# A nanobody against a uracil-DNA glycosylase-like protein

The nanobody covered a patch of helices and loops on a uracil-DNA glycosylase-like domain-containing protein from Cystobacterineae. Phenylalanine, leucine, valine and alanine side chains formed the middle of the patch, with arginines, histidines and acidic residues around them. All structures and binding effects described here were computed, and none was measured.

Target sequence: MVAEVRPRMIIALGPVAAQAFLGVGFRMHLSRGQLLDTRWAEGWMATFDPEAVLRLPEGRARAEARIHFEADLRSAAAWLRQRLTGEARARRVEGP

Starting nanobody: EVQLVESGGGLVQAGGSLRLSCVASGIILSRNIMAWYRQPPGNERDWVATIIRGRTNYADSVKGRFTVSRDNAKNTLYLQMNSLEPEDTATYYCWDLYNNIWGQGTLVTVSS

Predicted complex (target, then binder):
């Protein structure tokens, strides 16, 4: 018997990818950057498509959009670190 | 459902003015990154302006002539175009970066 493997984290890039998981009712501006526990991963998060950032011209507009994208990724990384740290502590055996 | 609907395009003489509207539904404009693009006949879509939380940026070719504004109560984005030139002839689109949604566009024709 092979155990089913479920990734710890999934990051959906862009609304099309996110809607493939959560449906056509998904709204990027309301849900980007939120960590959700879904049937596909304990840490599911959507952020906007990085290709859309590149559609903006080089300069202030692109730089600001990039900051929001990077903040979403940092949030995901922080969540993952907290999960891994908590699991490491839980595995340690402490005798009475 | 996210929808963007542009309006206000039309035929105008050089030196004239037009105000374009982009009415949004299914998004909150003030919480989004919005832009105006234009596609001249037979050419690629070009960036015109961006608004991010009230900060605006413009292409060099339109600075001083075009102004982006927003009415949050009507969830509507505006592009005020002054001192129009024949080179401004294009289909104008509003764009929602977060949801990657374009409107259908509104045609602006500037005659000599």
């Amino acid at each position: 018997m092979v155990a089913e493997v479920r990734p710890r984290m999934i990051i959906a890039l862009g609304p099309v990818a996110a809607q493939a998981f959560l449906g056509v009712g998904f709204r990027m501006h309301l849900s980007r950057g939120q960590l959700l526990d879904t049937r596909w991963a304990e840490g599911w998060m959507a952020t906007f498509d990085p290709e859309a950032v590149l559609r903006l011209p080089e300069g202030r507009a692109r730089a600001e959009a990039r900051i929001h994208f990077e903040a979403d990724l940092r949030s995901a990384a922080a969540w993952l670190r907290q999960r891994l740290t908590g699991e490491a502590r839980a595995r340690r055996v402490e005798g009475p | 459902e996210v929808q963007l609907v542009e309006s206000g395009g039309g035929l105008v003489q050089a030196g004239g003015s037009l105000r374009l509207s982009c009415v949004a539904s299914g998004i909150i404009l003030s919480r989004n990154i919005m832009a105006w693009y234009r596609q001249p006949p037979g050419n690629e879509r070009d960036w015109v302006a961006t608004i991010i939380r009230g900060r605006t940026n413009y292409a060099d070719s339109v600075k001083g002539r075009f102004t982006v504004s927003r009415d949050n109560a009507k969830n509507t984005l505006y592009l005020q175009m002054n001192s129009l030139e024949p080179e401004d002839t294009a289909t104008y689109y509003c764009w929602d970066l977060y949801n990657n949604i374009w409107g259908q566009g509104t045609l602006v024709t500037v005659s000599s």

Numbering is sequential along each chain and follows no antibody scheme. In the starting model, the binder's CDR1 lay against target R27 and H29, and CDR2 met the helix carrying R60, E64 and H68. CDR3 reached from target M28 across F48, A52 and L56 to R55, which also contacted framework residues Y37 and W102.

Each mutant was built on, and compared with, the best design so far, called the reference. The starting nanobody was the first reference.

## N32→D/L97→G

The predicted effect of N32→D/L97→G was strongly negative. Binder N32 had only grazed target H29, whereas L97 in CDR3 had rested on F48, A52 and L56. The mutant could not be placed reliably, so its contacts were unknown. Glycine removes a hydrophobic side chain and loosens the backbone, a plausible cause, although the aspartate may have contributed.

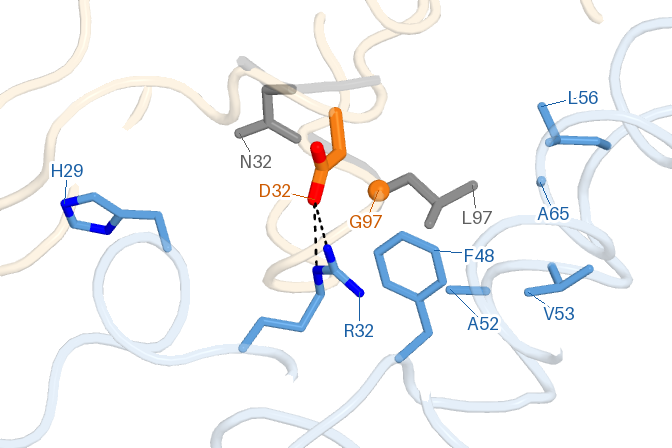
L97→G/N32→D near target H29, F48, A52 and L56, with old side chains in gray, new ones in orange and target residues in blue. In every panel, a dashed line is a polar contact in that particular model; a bond that most other predictions lack is treated as absent in the text.

## N32→S/Y98→R

Predicted affinity decreased sharply with N32→S/Y98→R. Binder Y98 had lain against target M28, H29, R32 and F48, and no dependable binding mode emerged for the mutant. An arginine might have been repelled by target R32, but its effect could not be separated from that of the CDR1 serine.

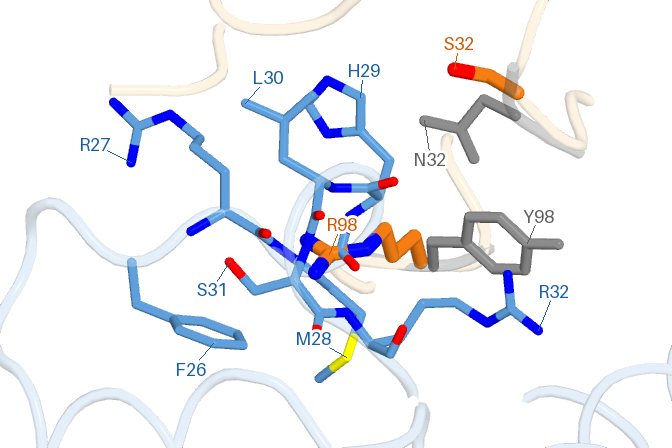
Y98→R/N32→S overlaid on the reference pose, near target R27, M28, H29 and R32.

## L97→A/N99→R

L97→A/N99→R also had a large negative predicted effect. It shortened the leucine on the hydrophobic patch and replaced binder N99, which had hydrogen-bonded to the backbone of target M28. Either loss could have mattered, and the resulting pose was too uncertain to interpret.

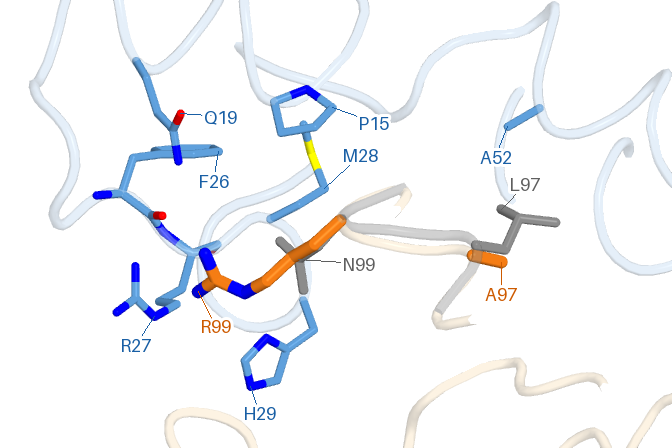
L97→A/N99→R overlaid on the reference pose, near target P15, M28, H29 and A52.

## N32→Y/L97→F/Y98→S

With N32→Y/L97→F/Y98→S, predicted affinity increased, and this mutant became the reference. Binder Y32 reached target F48 and H68, forming hydrogen bonds to H68 and the backbone of E64 and A65. F97 kept the leucine's partners and added target V53 and A65. The smaller S98 still touched target M28 and H29 but gave up R32 and F48.

Nearby, binder I33 shifted from target A65 to L56, binder R53 gained a salt bridge to E64, and binder I28 lost its backbone hydrogen bond to H29. The new rings probably covered the hydrophobic middle more fully, though this mutant alone could not apportion the credit.

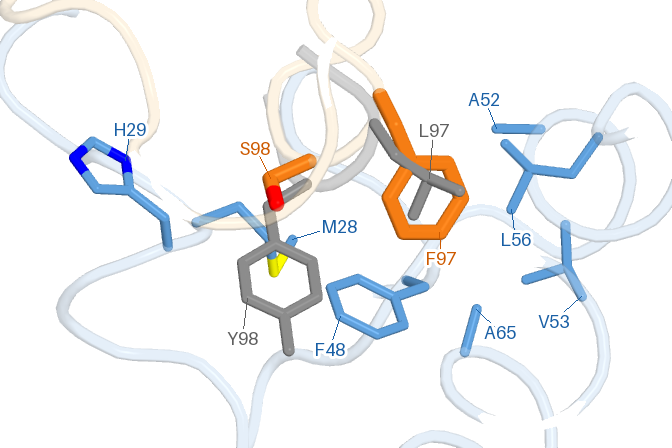
L97→F/Y98→S with target M28, H29, F48, V53, L56 and A65.

## S30→T/N99→I

S30→T/N99→I caused a steep decrease in predicted affinity. Binder S30 in CDR1 had scarcely met target H29, while N99 had hydrogen-bonded to both H29 and the M28 backbone. The mutant had no trustworthy pose. An isoleucine side chain cannot form those bonds, which made it the likelier cause.

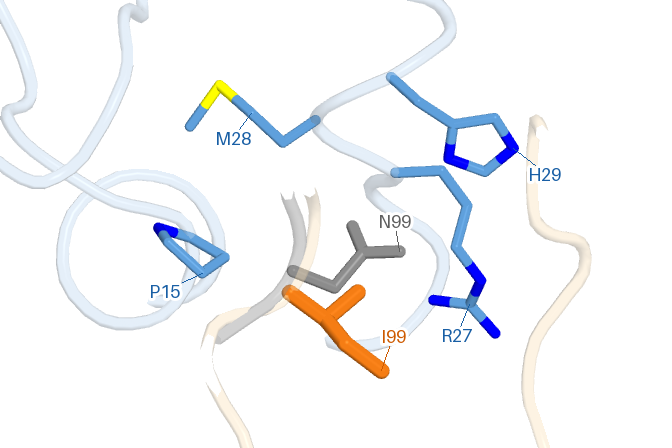
N99→I overlaid on the reference pose, beside target P15, R27, M28 and H29.

## N99→R

On its own, N99→R had a negative predicted effect. The arginine lost the hydrogen bonds to target M28 and H29 and merely brushed P15, while neighbouring binder S98 lost contact with H29. A long, positive side chain seemed poorly suited to this polar site beside target R27.

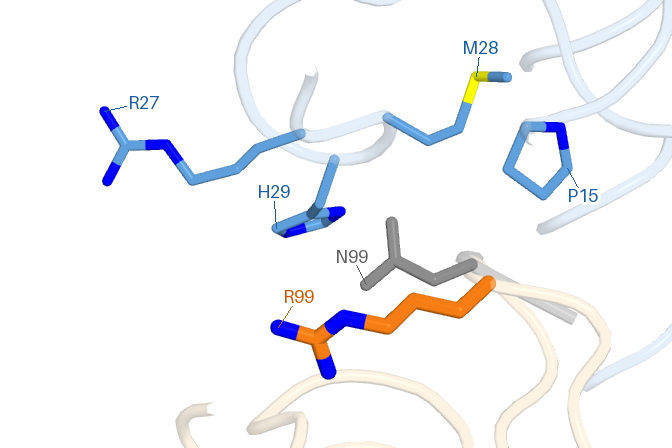
N99→R with target P15, R27, M28 and H29.

## Y32→N/N100→D

Predicted affinity decreased for Y32→N/N100→D. Back as asparagine, binder residue 32 touched target H29 instead of spanning F48 and the H68 helix. In CDR3, D100 turned a hydrogen bond with target R55 into a salt bridge and touched P15, but it also sat near the like charge of D49. The lost ring, that repulsion or both may have outweighed the salt bridge.

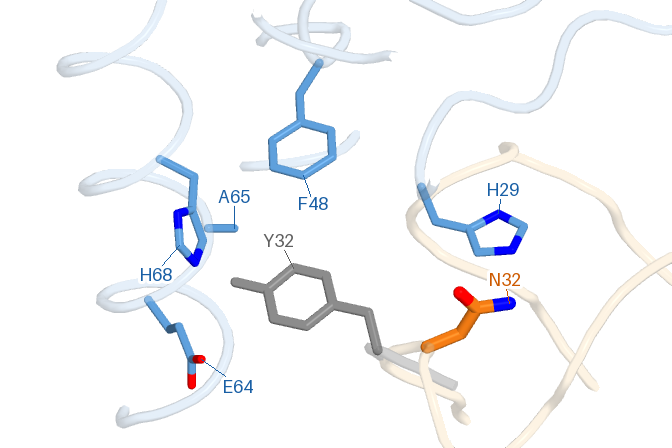
Y32→N with target H29, F48, E64, A65 and H68.

## F97→Y/S98→R

For F97→Y/S98→R, the predicted effect was strongly negative. Binder F97 had sat among nonpolar side chains, with S98 against target M28 and H29, and the mutant could not be positioned with confidence. Burying a hydroxyl without a partner may have been costly. However, R98 had also appeared in an earlier steep loss, so either mutation could have been responsible.

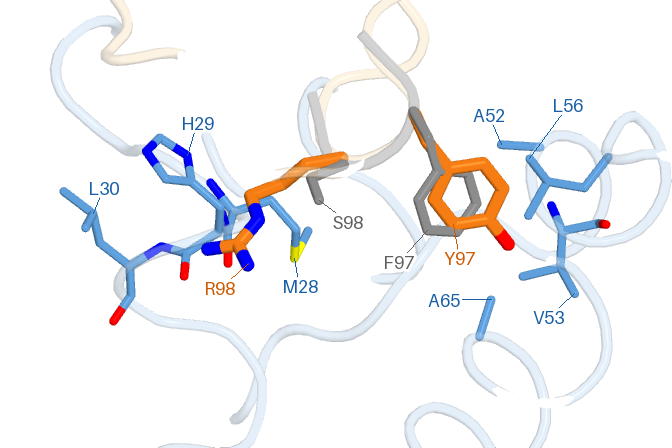
F97→Y/S98→R overlaid on the reference pose, near target M28, H29, V53, L56 and A65.

## R55→F/N57→E

The CDR2 pair R55→F/N57→E had a positive predicted effect and was carried forward. Binder R55 had lain against target R60, bringing positive charges together, and phenylalanine kept that contact without the charge. Binder N57 had lacked a steady partner in the reference, whereas E57 met target G59 and R60 and hydrogen-bonded to the backbone of R60 and A61.

Backbone amides at the start of a helix are natural partners for a carboxylate. Both this capping and the relief of repulsion could have helped, even though binder R53 now lay near target R60.

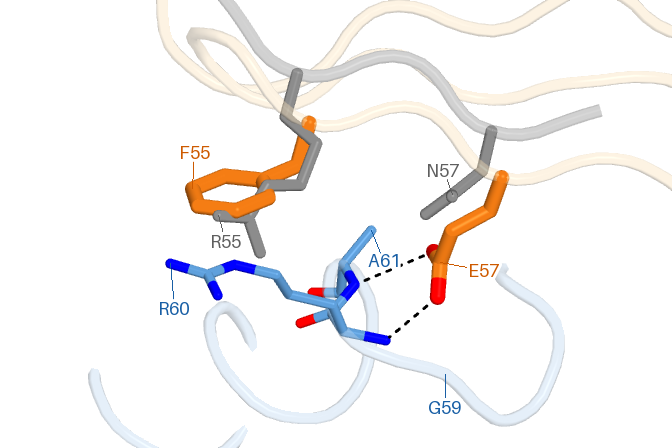
N57→E/R55→F with target G59, R60 and A61.

## W95→Q/N100→S

W95→Q/N100→S decreased predicted affinity. Binder W95 in CDR3 had covered target A52, R55 and L56, but glutamine found no lasting contact. S100 still touched target P15 but lacked the asparagine's hydrogen bond to R55. Framework Y37 and W102 lost their hold on that same arginine, suggesting that the binder residues around it depended on one another.

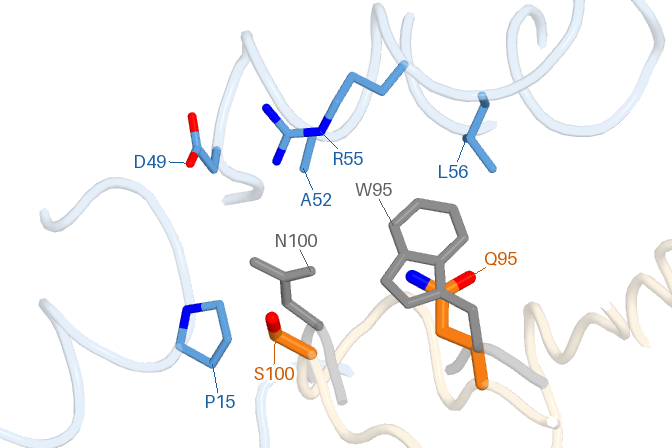
N100→S/W95→Q with target P15, D49, A52, R55 and L56.

## F97→P

A large decrease in predicted affinity followed F97→P. The binder's phenyl ring had contacted target F48, A52, V53, L56 and A65, and no convincing complex was modelled with proline. Proline has a much shorter reach and restricts the backbone, so it probably left the patch uncovered and may have distorted CDR3.

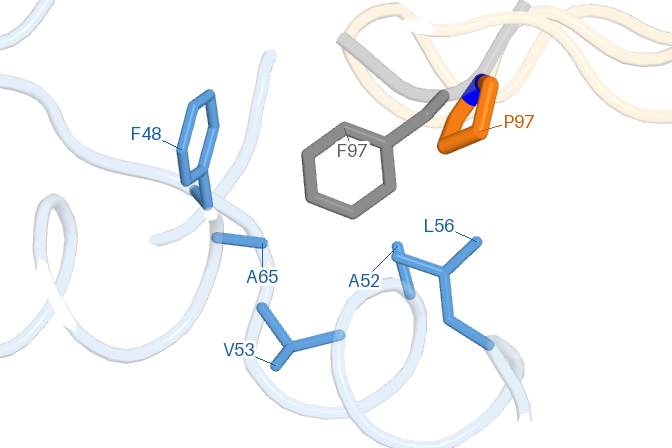
F97→P overlaid on the reference pose, among target F48, A52, V53, L56 and A65.

## Y32→N

The single reversion Y32→N had a negative predicted effect. Asparagine settled against target H29, giving up the tyrosine's packing on F48 and H68 and its hydrogen bonds to the helix. This isolated binder position 32 and showed that the tyrosine contributed to the prediction in its own right.

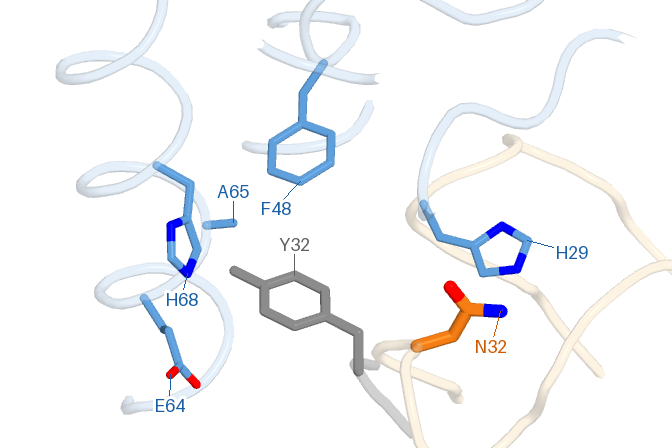
Y32→N beside target H29, F48, E64, A65 and H68.

## Y32→S

Predicted affinity also decreased with Y32→S. Serine made only glancing contact with target H29, and binder I33 came away from L56 and A61. Binder I28 regained its backbone hydrogen bond to H29, without making up the loss. A hydroxyl alone was apparently insufficient without the ring's bulk and reach.

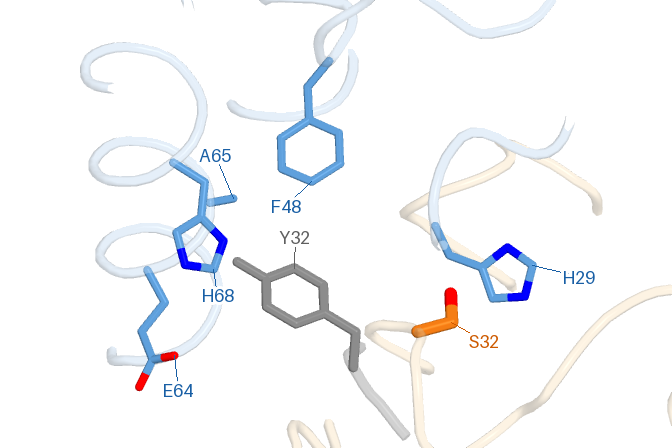
Y32→S with target H29, F48, E64, A65 and H68.

## N99→E

N99→E increased predicted affinity and gave the new reference. Binder E99 preserved the hydrogen bonds to target H29 and the M28 backbone, added one to the H29 backbone, and lay along R27 and M28. Its extra length probably brought its oxygens into better reach of the backbone amides. The charge may also have suited target R27, although no salt bridge was seen.

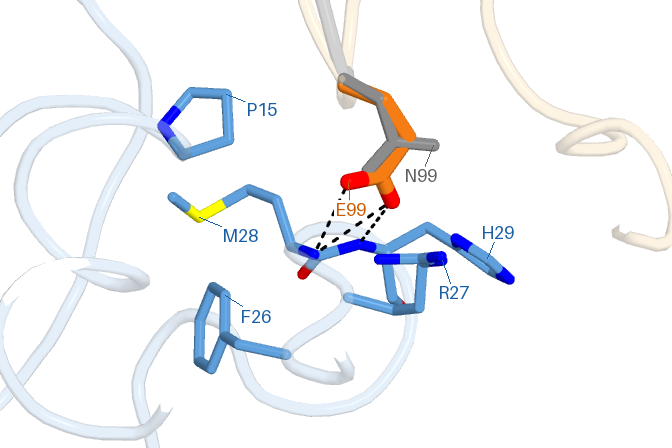
N99→E with target P15, F26, R27, M28 and H29.

## E99→V

The predicted effect of E99→V was large and negative. Valine touched only target P15, losing the glutamate's contacts with R27, M28 and H29. A new hydrogen bond from binder N100 to target D49 did not compensate. Together with the arginine and isoleucine mutants, this suggested that position 99 needed a hydrogen-bond acceptor.

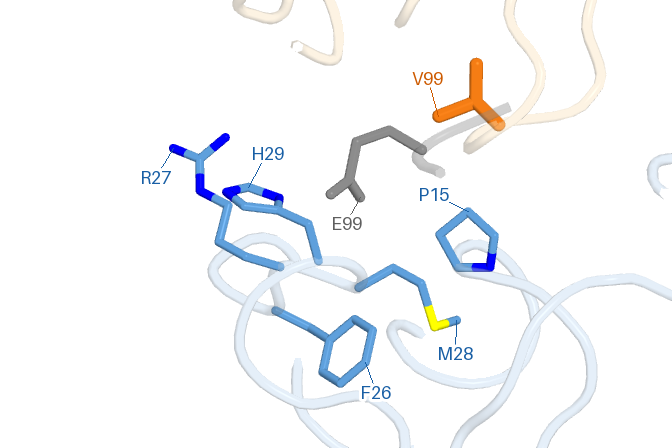
E99→V beside target P15, F26, R27, M28 and H29.

## F55→Y

F55→Y left predicted affinity essentially unchanged, and the reference kept its phenylalanine. Either binder ring rested against target R60, and the added hydroxyl found no new partner.

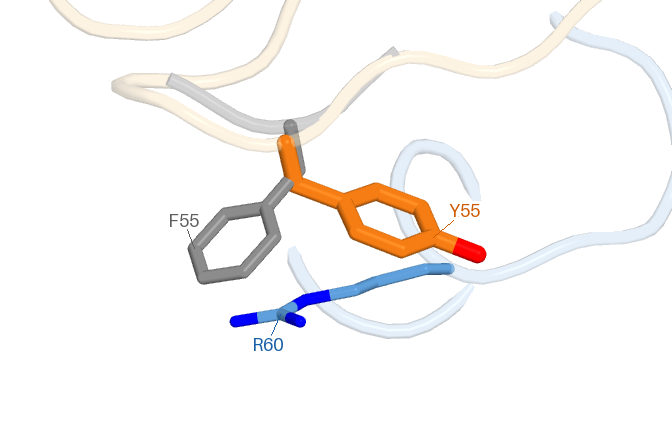
F55→Y beside target R60.

## The resulting design

The best design was the N99→E mutant, which carried N32→Y/R55→F/N57→E/L97→F/Y98→S/N99→E relative to the start. Its predicted affinity was far higher than that of the starting nanobody, and its interface was modelled with confidence.

Final sequence: EVQLVESGGGLVQAGGSLRLSCVASGIILSRYIMAWYRQPPGNERDWVATIIRGFTEYADSVKGRFTVSRDNAKNTLYLQMNSLEPEDTATYYCWDFSENIWGQGTLVTVSS

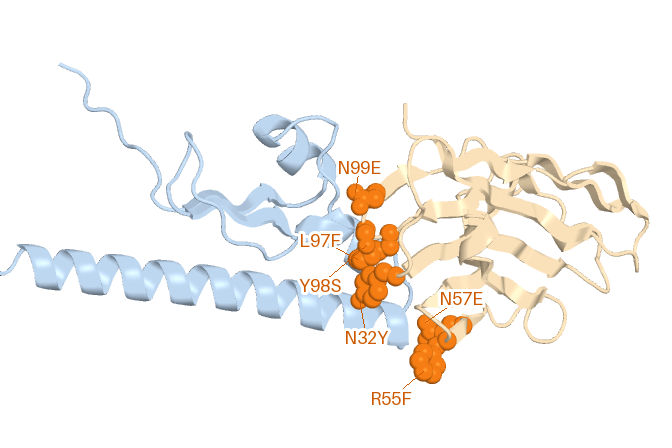
The whole final complex, with the target in pale blue, the binder in pale orange and side chains that differ from the start as orange spheres.

## What the predictions favoured

At the centre, the predictions favoured large rings on the binder: F97 on the hydrophobic patch around target F48, V53 and L56, and Y32 spanning F48 and H68. They also favoured keeping W95 and N100, changed only as a pair, which joined Y37 and W102 around target R55.

At the edges, they favoured side chains able to accept hydrogen bonds from the target backbone. The clearest case was binder E99 at target M28 and H29. Binder E57 played a similar part at R60 and A61, though it was tested only together with an uncharged ring at position 55, where phenylalanine and tyrosine served about equally.

The changes to avoid were small polar residues at binder position 32, proline at 97, and valine or arginine at 99. Evidence from combined mutations also argued, less directly, against glycine, alanine or tyrosine at 97, arginine at 98 and isoleucine at 99.